# Mutating a minibinder against DCN1-like protein

DCN1-like protein, the target: MNKLKSSQKDKVQQFMIFTQSSEKTAVSCLFQNDWKLDVATDNFFQNPKLYVRESLKGSLDRKNLEQLYNRYKDPHDENKIGVDGIQQFCDDLALDPASISVLIIAWKFRAATQCEFSKQEFMDSMTELGCDSIAKLKAQITKMEKELKEPG

Starting binder: QKSIAEKLLEAWEELQEAYEELVKEAAGDHDDDDDDKAARKALKKIHKKAILIAFSFVYELYKKEREAQ

The two are predicted to dock like this:
């Protein structure tokens, strides 16, 4: 933002008001549309695949994500998911425990502590994947499996 | 230097070997003498152990990736 012209800053602010998007999304969308506010705004609403992830991060159903977390959380420490919760998570995803899919999940969720997730790690990882449901997450895992097998 | 995809595929081979050993240990203990309920309970225990092994493999990969940078 500090490197933008005055006219560009005005467009970013107006875009954010129209779309309720982040500053980062606004700059990206305006840049891709030659800093034409009306074109960028139309493009934002007509091309959900290009920009919806940024808007979706702020609009993902947090209540659904919290309900999912509550299903898996440790009953004795509400701030983490332990081994039993991880098993239930994999069961809900219908993952074969000897499959590459279990390894993909472990990698994408990047747990800082072996065999557990903090609440924040779970929420951040689901948000980065654009998922607020098990069905959406299963679809993402299937796509990542195919990408891994196709190159090699 | 191997890509993360190659490292995950190698970890997958090790996971499959570990899973086979878990199945062999469970079969050796009971010899297929139990009904469907007992078999399902034993399978859930195997699946839990396999998931833990998989997470352990990836945790070590994650650590090594950070150290290599």
């Amino acid at each position: 933002m500090n490197k933008l012209k005055s006219s560009q800053k005005d467009k970013v602010q107006q875009f954010m008001i129209f779309t309720q998007s982040s500053e980062k999304t606004a700059v990206s969308c305006l840049f891709q549309n030659d800093w034409k506010l009306d074109v960028a705004t139309d493009n934002f609403f007509q091309n959900p695949k290009l920009y919806v992830r940024e808007s979706l991060k702020g609009s993902l159903d947090r209540k659904n994500l919290e309900q999912l977390y509550n299903r898996y959380k440790d009953p004795h420490d509400e701030n983490k998911i332990g081994v039993d919760g991880i098993q239930q998570f994999c069961d809900d995803l219908a993952l074969d425990p000897a499959s590459i899919s279990v390894l993909i999940i472990a990698w994408k969720f990047r747990a800082a502590t072996q065999c557990e997730f903090s609440k924040q790690e779970f929420m951040d990882s689901m948000t980065e994947l654009g998922c607020d449901s098990i069905a959406k997450l299963k679809a993402q895992i299937t796509k990542m499996e195919k990408e891994l097998k196709e190159p090699g | 230097q191997k890509s993360i995809a190659e490292k995950l595929l190698e970890a997958w081979e090790e996971l499959q070997e570990a899973y086979e050993e878990l199945v062999k240990e469970a079969a050796g203990d009971h010899d297929d003498d139990d009904d469907d309920k007992a078999a399902r309970k034993a399978l859930k225990k195997i699946h839990k152990k396999a998931i833990l092994i998989a997470f352990s493999f990836v945790y070590e990969l994650y650590k090594k990736e950070r150290e290599a940078q």

All structures and outcomes here are computational: a prediction, not an assay, decided each verdict.

## Trial 1: isoleucine 4 to valine, leucine 15 to glutamine, glutamine 16 to methionine

The starting binder was the first template, meaning the best design so far. In its first helix, Ile4 touched target Trp107, Leu15 touched Ala98 and Leu103, and Gln16 grazed Ala98.

The variant was predicted to bind worse and was dropped. Val4 and Met16 behaved like their predecessors. Gln15 hydrogen-bonded to the target's Pro97 backbone, which perhaps did not repay the lost hydrophobic packing.

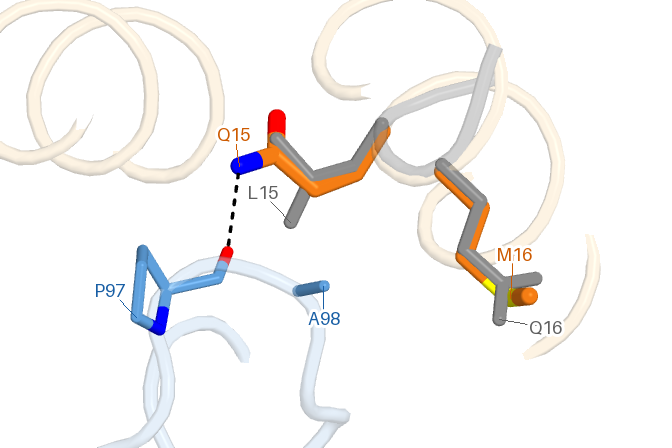
Leucine 15 to glutamine and glutamine 16 to methionine near Pro97 and Ala98, the old binder overlaid on the new pose (old side chains gray, new orange, target blue). The close-ups each come from a single predicted structure, whose polar contacts are dashed; the text follows the consensus of the predictions, so the two can differ.

## Trial 2: lysine 44 to valine, leucine 52 to methionine, valine 58 to threonine

In the binder's second helix, Lys44 made a backbone hydrogen bond to target Gln87. Leu52 touched Val83 and Cys115, while Val58 met Leu103, Ala106 and Trp107.

The predicted effect on affinity was strongly detrimental, and the template stayed. The variant could not be placed reliably, so contacts offered no explanation. Burying threonine's hydroxyl among hydrophobic residues was one possible cost.

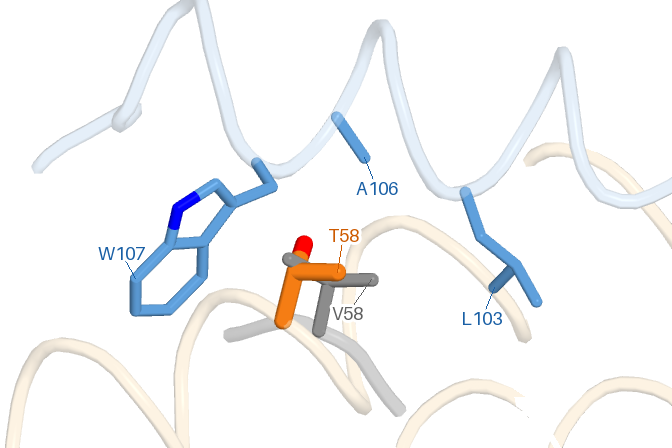
Valine 58 to threonine, overlaid on the earlier pose beside target Leu103, Ala106 and Trp107.

## Trial 3: tryptophan 12 to glutamate, histidine 47 to glutamate, tyrosine 59 to phenylalanine, tyrosine 62 to arginine

Binder Trp12, in helix 1, hydrogen-bonded to the target's Ala98 backbone and touched Ser99, Ile100 and Leu103. In helix 2, His47 touched Pro97, Tyr59 touched Thr113 and Gln114, and Tyr62 touched Trp107 and Arg110.

The prediction called for enhanced binding, and this became the template. Glu12 hydrogen-bonded to the Ile100 backbone and Arg62 to that of Trp107, while Glu47 and Phe59 preserved the old packing. The new bonds may have outweighed like charges, Glu47 near target Asp91 and Arg62 near Arg110, but no mutation was isolated.

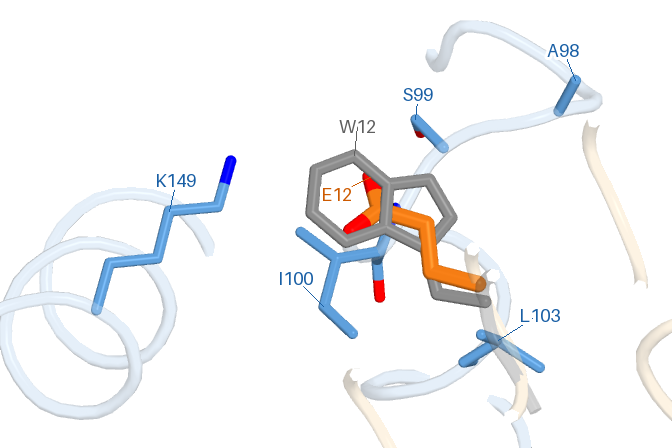
Tryptophan 12 to glutamate beside target Ala98, Ser99, Ile100 and Leu103.

## Trial 4: leucine 8 to valine, tyrosine 19 to methionine, phenylalanine 55 to valine

In binder helix 1, Leu8 touched target Trp107 and Leu148, and Tyr19 touched Pro97 and Ala98. Phe55, in helix 2, sat among Ile86, Ala106, Cys115 and Phe117.

The variant was predicted to bind far worse and was discarded. No trustworthy complex emerged. Valine was plausibly too small for the phenylalanine's pocket, although the other mutations also removed bulk.

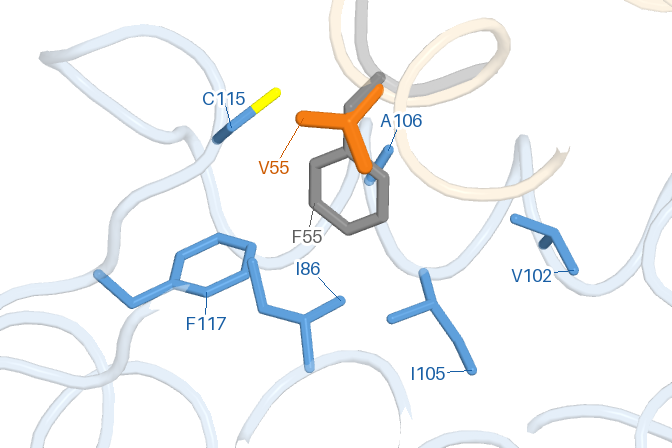
Phenylalanine 55 to valine with target Ile86, Ala106, Cys115 and Phe117.

## Trial 5: glutamate 12 to phenylalanine, leucine 15 to serine, arginine 62 to lysine

Binder Glu12 and Arg62 bonded to the target backbone at Ile100 and Trp107, and Leu15 covered Ala98 and Leu103.

The expected effect on affinity was detrimental, leaving the template unchanged. Lys62 bonded to the backbone at Ala106, Trp107 and Phe109. Phe12 reached Leu103 but lost its hydrogen bond, and Ser15 only brushed Leu103, so the cost probably lay in helix 1.

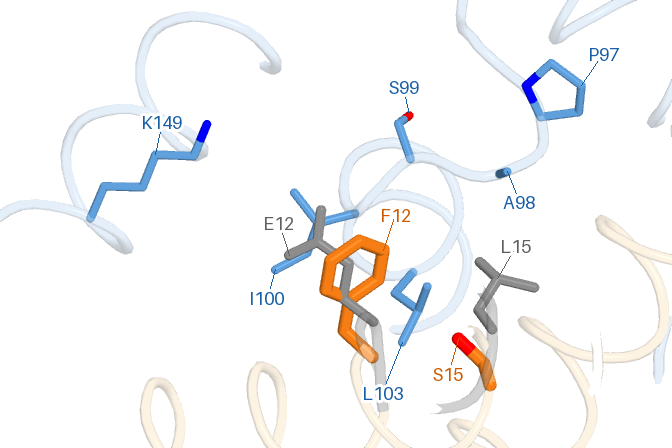
Glutamate 12 to phenylalanine and leucine 15 to serine near target Ala98, Ile100 and Leu103.

## Trial 6: leucine 8 to phenylalanine, glutamine 16 to lysine, lysine 44 to glutamate, lysine 48 to glutamate

Binder Leu8 touched target Trp107 and Leu148, and Gln16 touched Ala98. Lys44 and Lys48 formed salt bridges with Asp91 and Asp84, respectively.

The prediction was for greatly reduced binding, so the template stood. Phe8 met Ile100, Leu103, Ile104 and Trp107, and Lys16 retained Ala98. Both salt bridges vanished, and presenting glutamates to an acidic surface was the likeliest problem.

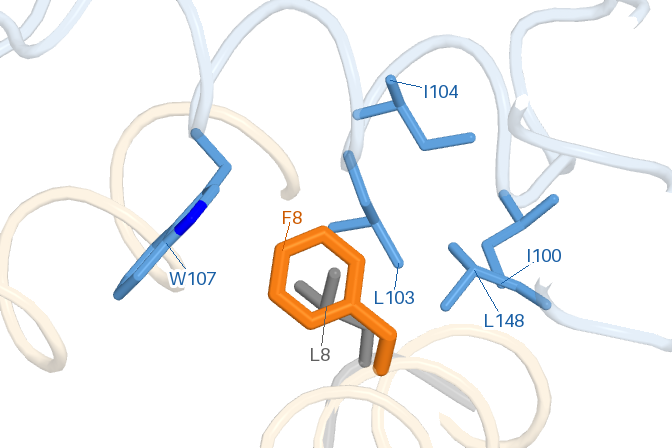
Leucine 8 to phenylalanine among target Ile100, Leu103, Ile104, Trp107 and Leu148.

## Trial 7: leucine 15 to phenylalanine, glutamate 47 to glycine, alanine 50 to serine, leucine 61 to phenylalanine

Binder Leu15 touched target Ala98 and Leu103. In helix 2, Glu47 and Ala50 flanked Pro97, and Leu61 grazed Trp107.

This variant was modelled as binding far worse and was rejected. Phe15 added contact with Pro97 and Ser50 bonded to its backbone, but Gly47 hardly reached it and Phe61 had no steady partner. Glycine's flexibility may also have weakened the helix.

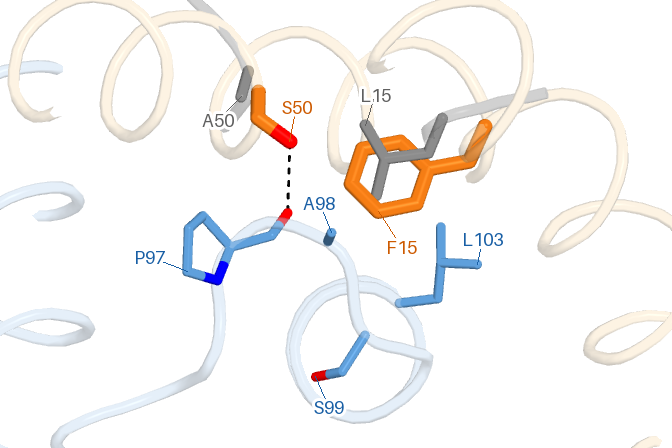
Leucine 15 to phenylalanine and alanine 50 to serine around target Pro97, Ala98 and Leu103.

## Trial 8: isoleucine 4 to phenylalanine, glutamate 12 to methionine, arginine 62 to leucine

Binder Ile4 leaned on target Trp107, while Glu12 and Arg62 made their backbone hydrogen bonds.

The computed effect on affinity was detrimental, and the template remained. Phe4 and Leu62 both touched Trp107, and Met12 added Leu103. Both hydrogen bonds disappeared, as did binder Ser56's bond to Gln114, suggesting that hydrophobic contact was a poor substitute here.

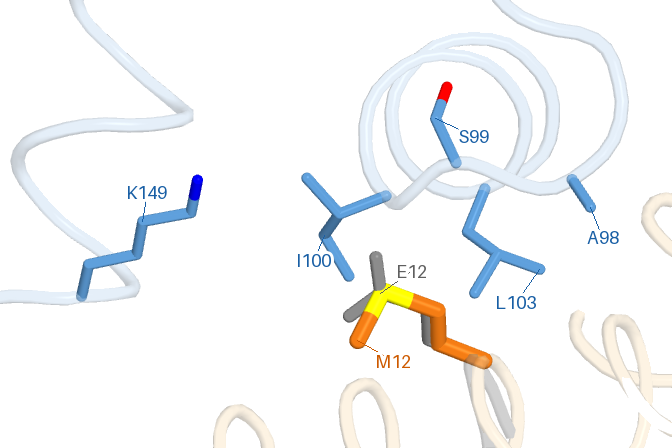
Glutamate 12 to methionine beside target Ser99, Ile100 and Leu103.

## Trial 9: isoleucine 4 to serine, lysine 44 to tyrosine, glutamate 47 to arginine, arginine 62 to tyrosine

Binder Ile4 and Arg62 contacted target Trp107. Lys44 paired with Asp91, which Glu47 also approached.

The prediction indicated reduced binding, so nothing was kept. Tyr44 bonded to Gln87, Arg47 took over the Asp91 salt bridge, and Tyr62 preserved the Trp107 backbone bond. Even Ser4 still touched Trp107, so the contacts did not explain the loss.

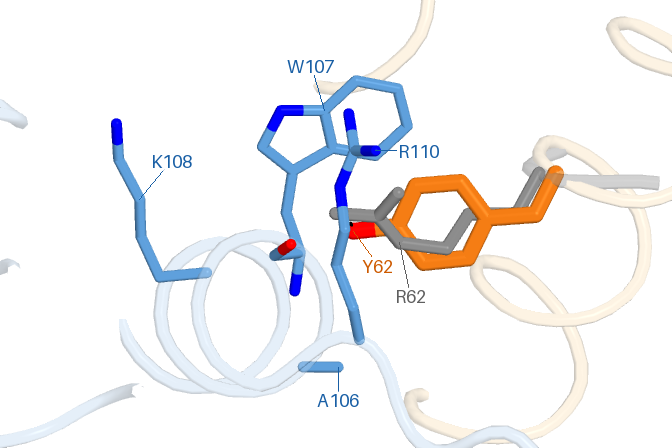
Arginine 62 to tyrosine beside target Trp107 and Arg110.

## Trial 10: glutamate 12 to isoleucine, lysine 48 to methionine, arginine 62 to isoleucine

Binder Glu12 and Arg62 bonded to the target backbone, and Lys48 paired with Asp84 while touching Val83 and Gln87.

The variant was predicted to bind far worse and was set aside. Its position on the target was uncertain. None of these nonpolar side chains could reproduce the old polar interactions, which offered a plausible reason.

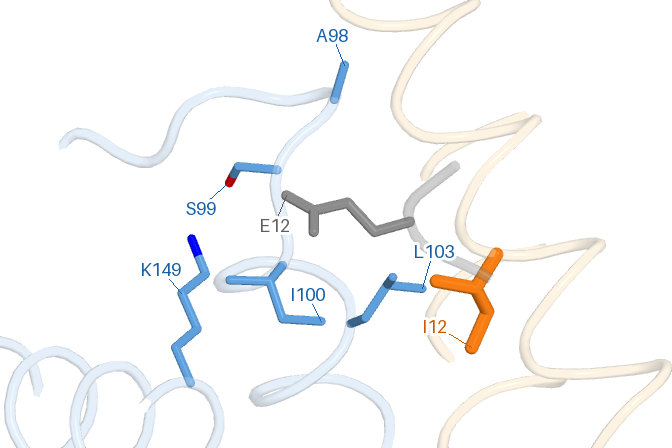
Glutamate 12 to isoleucine, overlaid on the earlier pose near target Ser99 and Ile100.

## Trial 11: glutamate 12 to lysine, leucine 52 to arginine, valine 58 to alanine, arginine 62 to phenylalanine

Binder Glu12 and Arg62 supplied hydrogen bonds. Leu52 touched target Val83 and Cys115, and Val58 spanned Leu103, Ala106 and Trp107.

The expected effect on affinity was detrimental, and the template survived. Arg52 kept leucine's partners, but Ala58 reached only Ala106. Lys12 and Phe62 touched Ile100 and Trp107 without hydrogen bonding. Thinner packing and missing bonds could both have contributed.

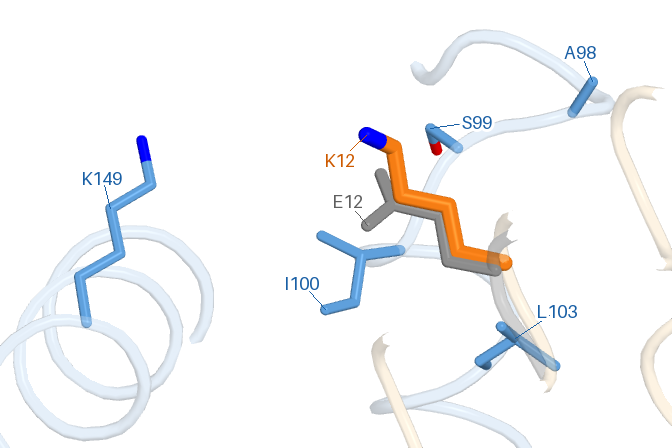
Glutamate 12 to lysine near target Ser99, Ile100 and Lys149.

## Trial 12: alanine 5 to proline, alanine 50 to threonine, isoleucine 51 to leucine

Binder Ala5, early in helix 1, touched target Leu148. In helix 2, Ala50 touched Pro97, and Ile51 touched Gln87 and Cys90.

The predicted call was enhanced binding, making this the new template. Pro5 retained Leu148, Thr50 added Ala98, and Leu51 exchanged Cys90 for Pro97 and Val102. Binder Leu9 also gained Ile100 and Lys149. A closer fit around the Pro97 loop may have helped, though credit could not be divided.

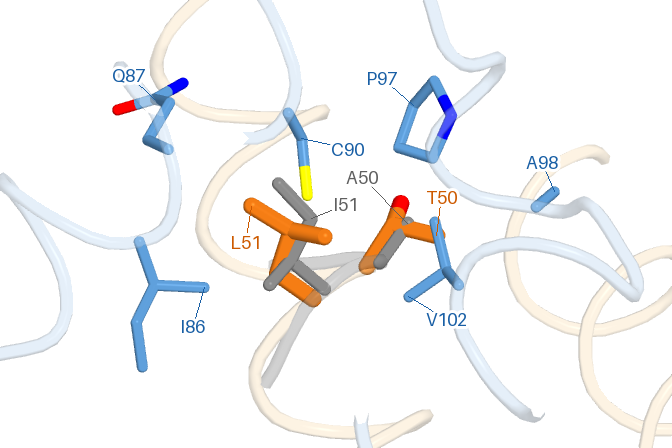
Isoleucine 51 to leucine and alanine 50 to threonine near target Gln87, Pro97, Ala98 and Val102.

## Trial 13: leucine 15 to alanine, tyrosine 19 to phenylalanine, lysine 44 to arginine, leucine 52 to phenylalanine

Binder Leu15 and Tyr19 shared target Ala98, with Leu15 also reaching Leu103. Lys44 paired with Asp91, and Leu52 touched Val83 and Cys115.

The variant was computed to bind worse and was dropped. Arg44 preserved the salt bridge. However, Ala15 lost Leu103, Phe19 merely skimmed Ala98, and Phe52 lost Val83, pointing to reduced packing as the cause.

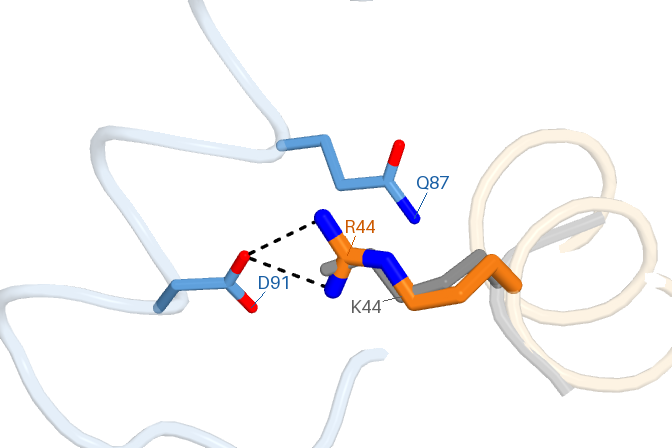
Lysine 44 to arginine beside target Gln87 and Asp91.

## Trial 14: leucine 8 to isoleucine, leucine 9 to alanine, glutamine 16 to glutamate, lysine 44 to glycine

In binder helix 1, Leu8 touched target Trp107 and Leu148, Leu9 touched Ile100, Leu148 and Lys149, and Gln16 touched Ala98. Lys44 paired with Asp91.

The modelled effect on affinity was strongly detrimental, so the template held. Ile8 traded Leu148 for Ile100 and Leu103, Ala9 lacked any steady contact, and Glu16 scarcely met Ala98. Gly44 kept the backbone bond to Gln87 but no salt bridge. These losses probably accumulated.

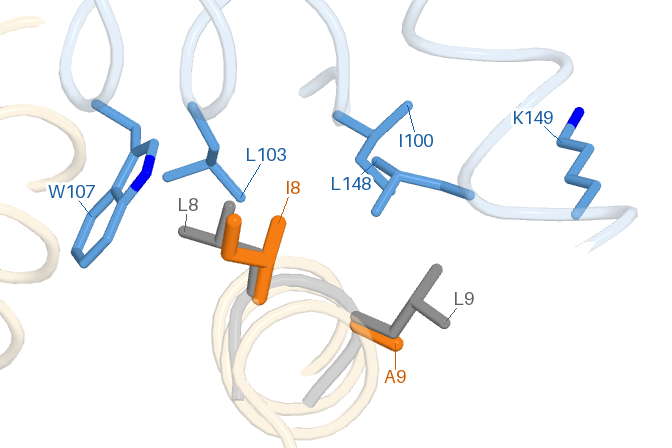
Leucine 8 to isoleucine and leucine 9 to alanine near target Ile100, Trp107, Leu148 and Lys149.

## Trial 15: leucine 8 to lysine, glutamate 47 to glutamine, valine 58 to aspartate, leucine 61 to tyrosine

Binder Leu8, Val58 and Leu61 all contacted target Trp107. Glu47 lay against Pro97, near Asp91.

The prediction was sharply reduced binding, and the variant was discarded. No dependable arrangement was found. Charges at positions 8 and 58 probably suited the hydrophobic surface poorly, masking any benefit from neutralizing position 47.

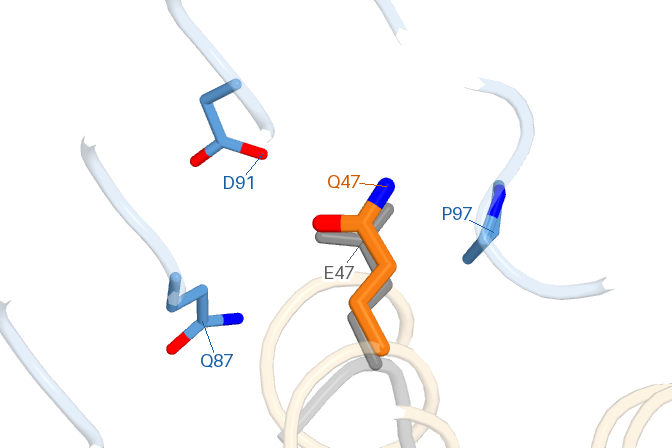
Glutamate 47 to glutamine with target Gln87, Asp91 and Pro97.

## Trial 16: leucine 8 to methionine, leucine 9 to asparagine, leucine 52 to tyrosine

Binder Leu8 touched target Trp107 and Leu148, Leu9 touched Ile100, Leu148 and Lys149, and Leu52 touched Val83 and Cys115.

The variant was expected to bind worse and was not adopted. Met8 exchanged Trp107 for Leu103 and Ile104, and Tyr52 kept both partners. Asn9 hydrogen-bonded to Lys149 but surrendered its packing, possibly a poor trade.

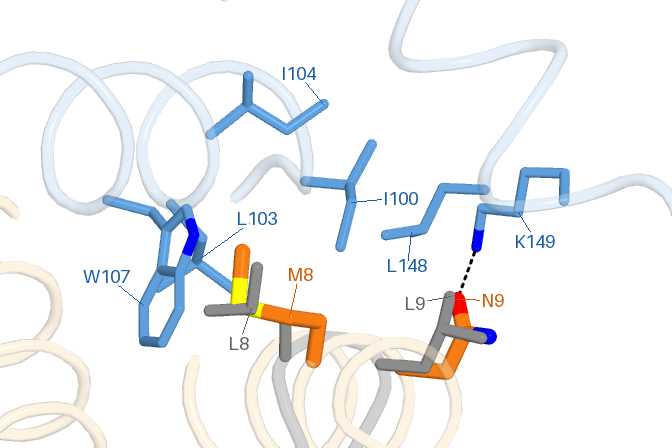
Leucine 8 to methionine and leucine 9 to asparagine near target Leu103, Ile104, Leu148 and Lys149.

## Trial 17: isoleucine 4 to leucine, leucine 8 to methionine, lysine 44 to arginine

Binder Ile4 and Leu8 touched target Trp107, Leu8 also met Leu148, and Lys44 paired with Asp91.

Essentially no effect on affinity was expected, and the template was retained. Leu4 kept Trp107, Met8 met Leu103, Ile104 and Leu148, and Arg44 kept the salt bridge. This apparent tolerance suggested that other mutations caused the losses in trials 13 and 16.

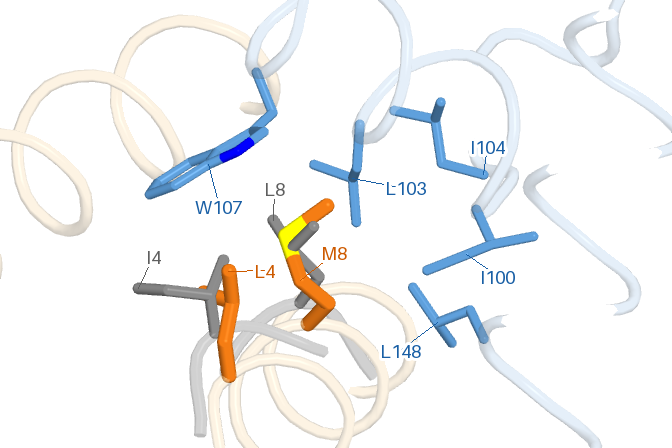
Leucine 8 to methionine and isoleucine 4 to leucine near target Leu103, Ile104, Trp107 and Leu148.

## The resulting design

The best design combined the mutations of trials 3 and 12. It had a confidently modelled interface and was predicted to bind better than the start.

Its sequence: QKSIPEKLLEAEEELQEAYEELVKEAAGDHDDDDDDKAARKALKKIEKKTLLIAFSFVFELRKKEREAQ

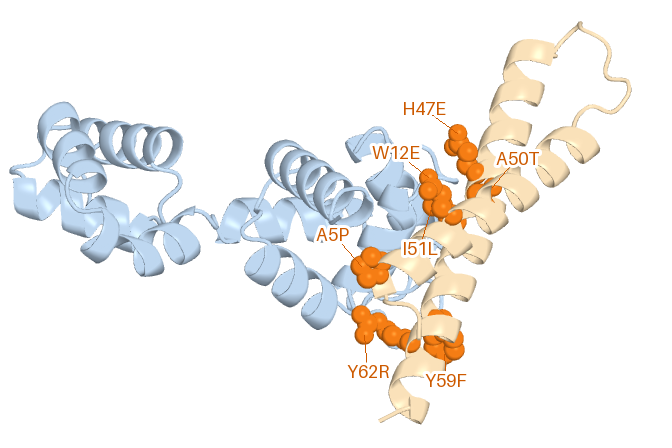
The final complex, target pale blue and binder pale orange, with side chains differing from the start as orange spheres.

## What the target wants

Because mutations always came in groups, these preferences were inferences. The predictions favored a hydrophobic center on binder helix 2: a large aromatic at 55 against target Ile86, Ala106, Cys115 and Phe117, valine at 58 against Leu103 and Trp107, and leucines at 51 and 52. In helix 1, they favored aliphatic side chains at 4, 8, 9 and 15, covering Trp107, Leu148, Ile100 and Leu103.

Around that center, they favored positive residues at binder positions 44 and 48 facing target Asp91 and Asp84, threonine at 50 against the Pro97 loop, and glutamate at 12 and arginine at 62 bonding to the target backbone. They disfavored shrinking the hydrophobic side chains, placing charges at 8 or 58, putting acids at 44 and 48, introducing glycine into helix 2, and exchanging the hydrogen bonds at 12 and 62 for nonpolar contact alone.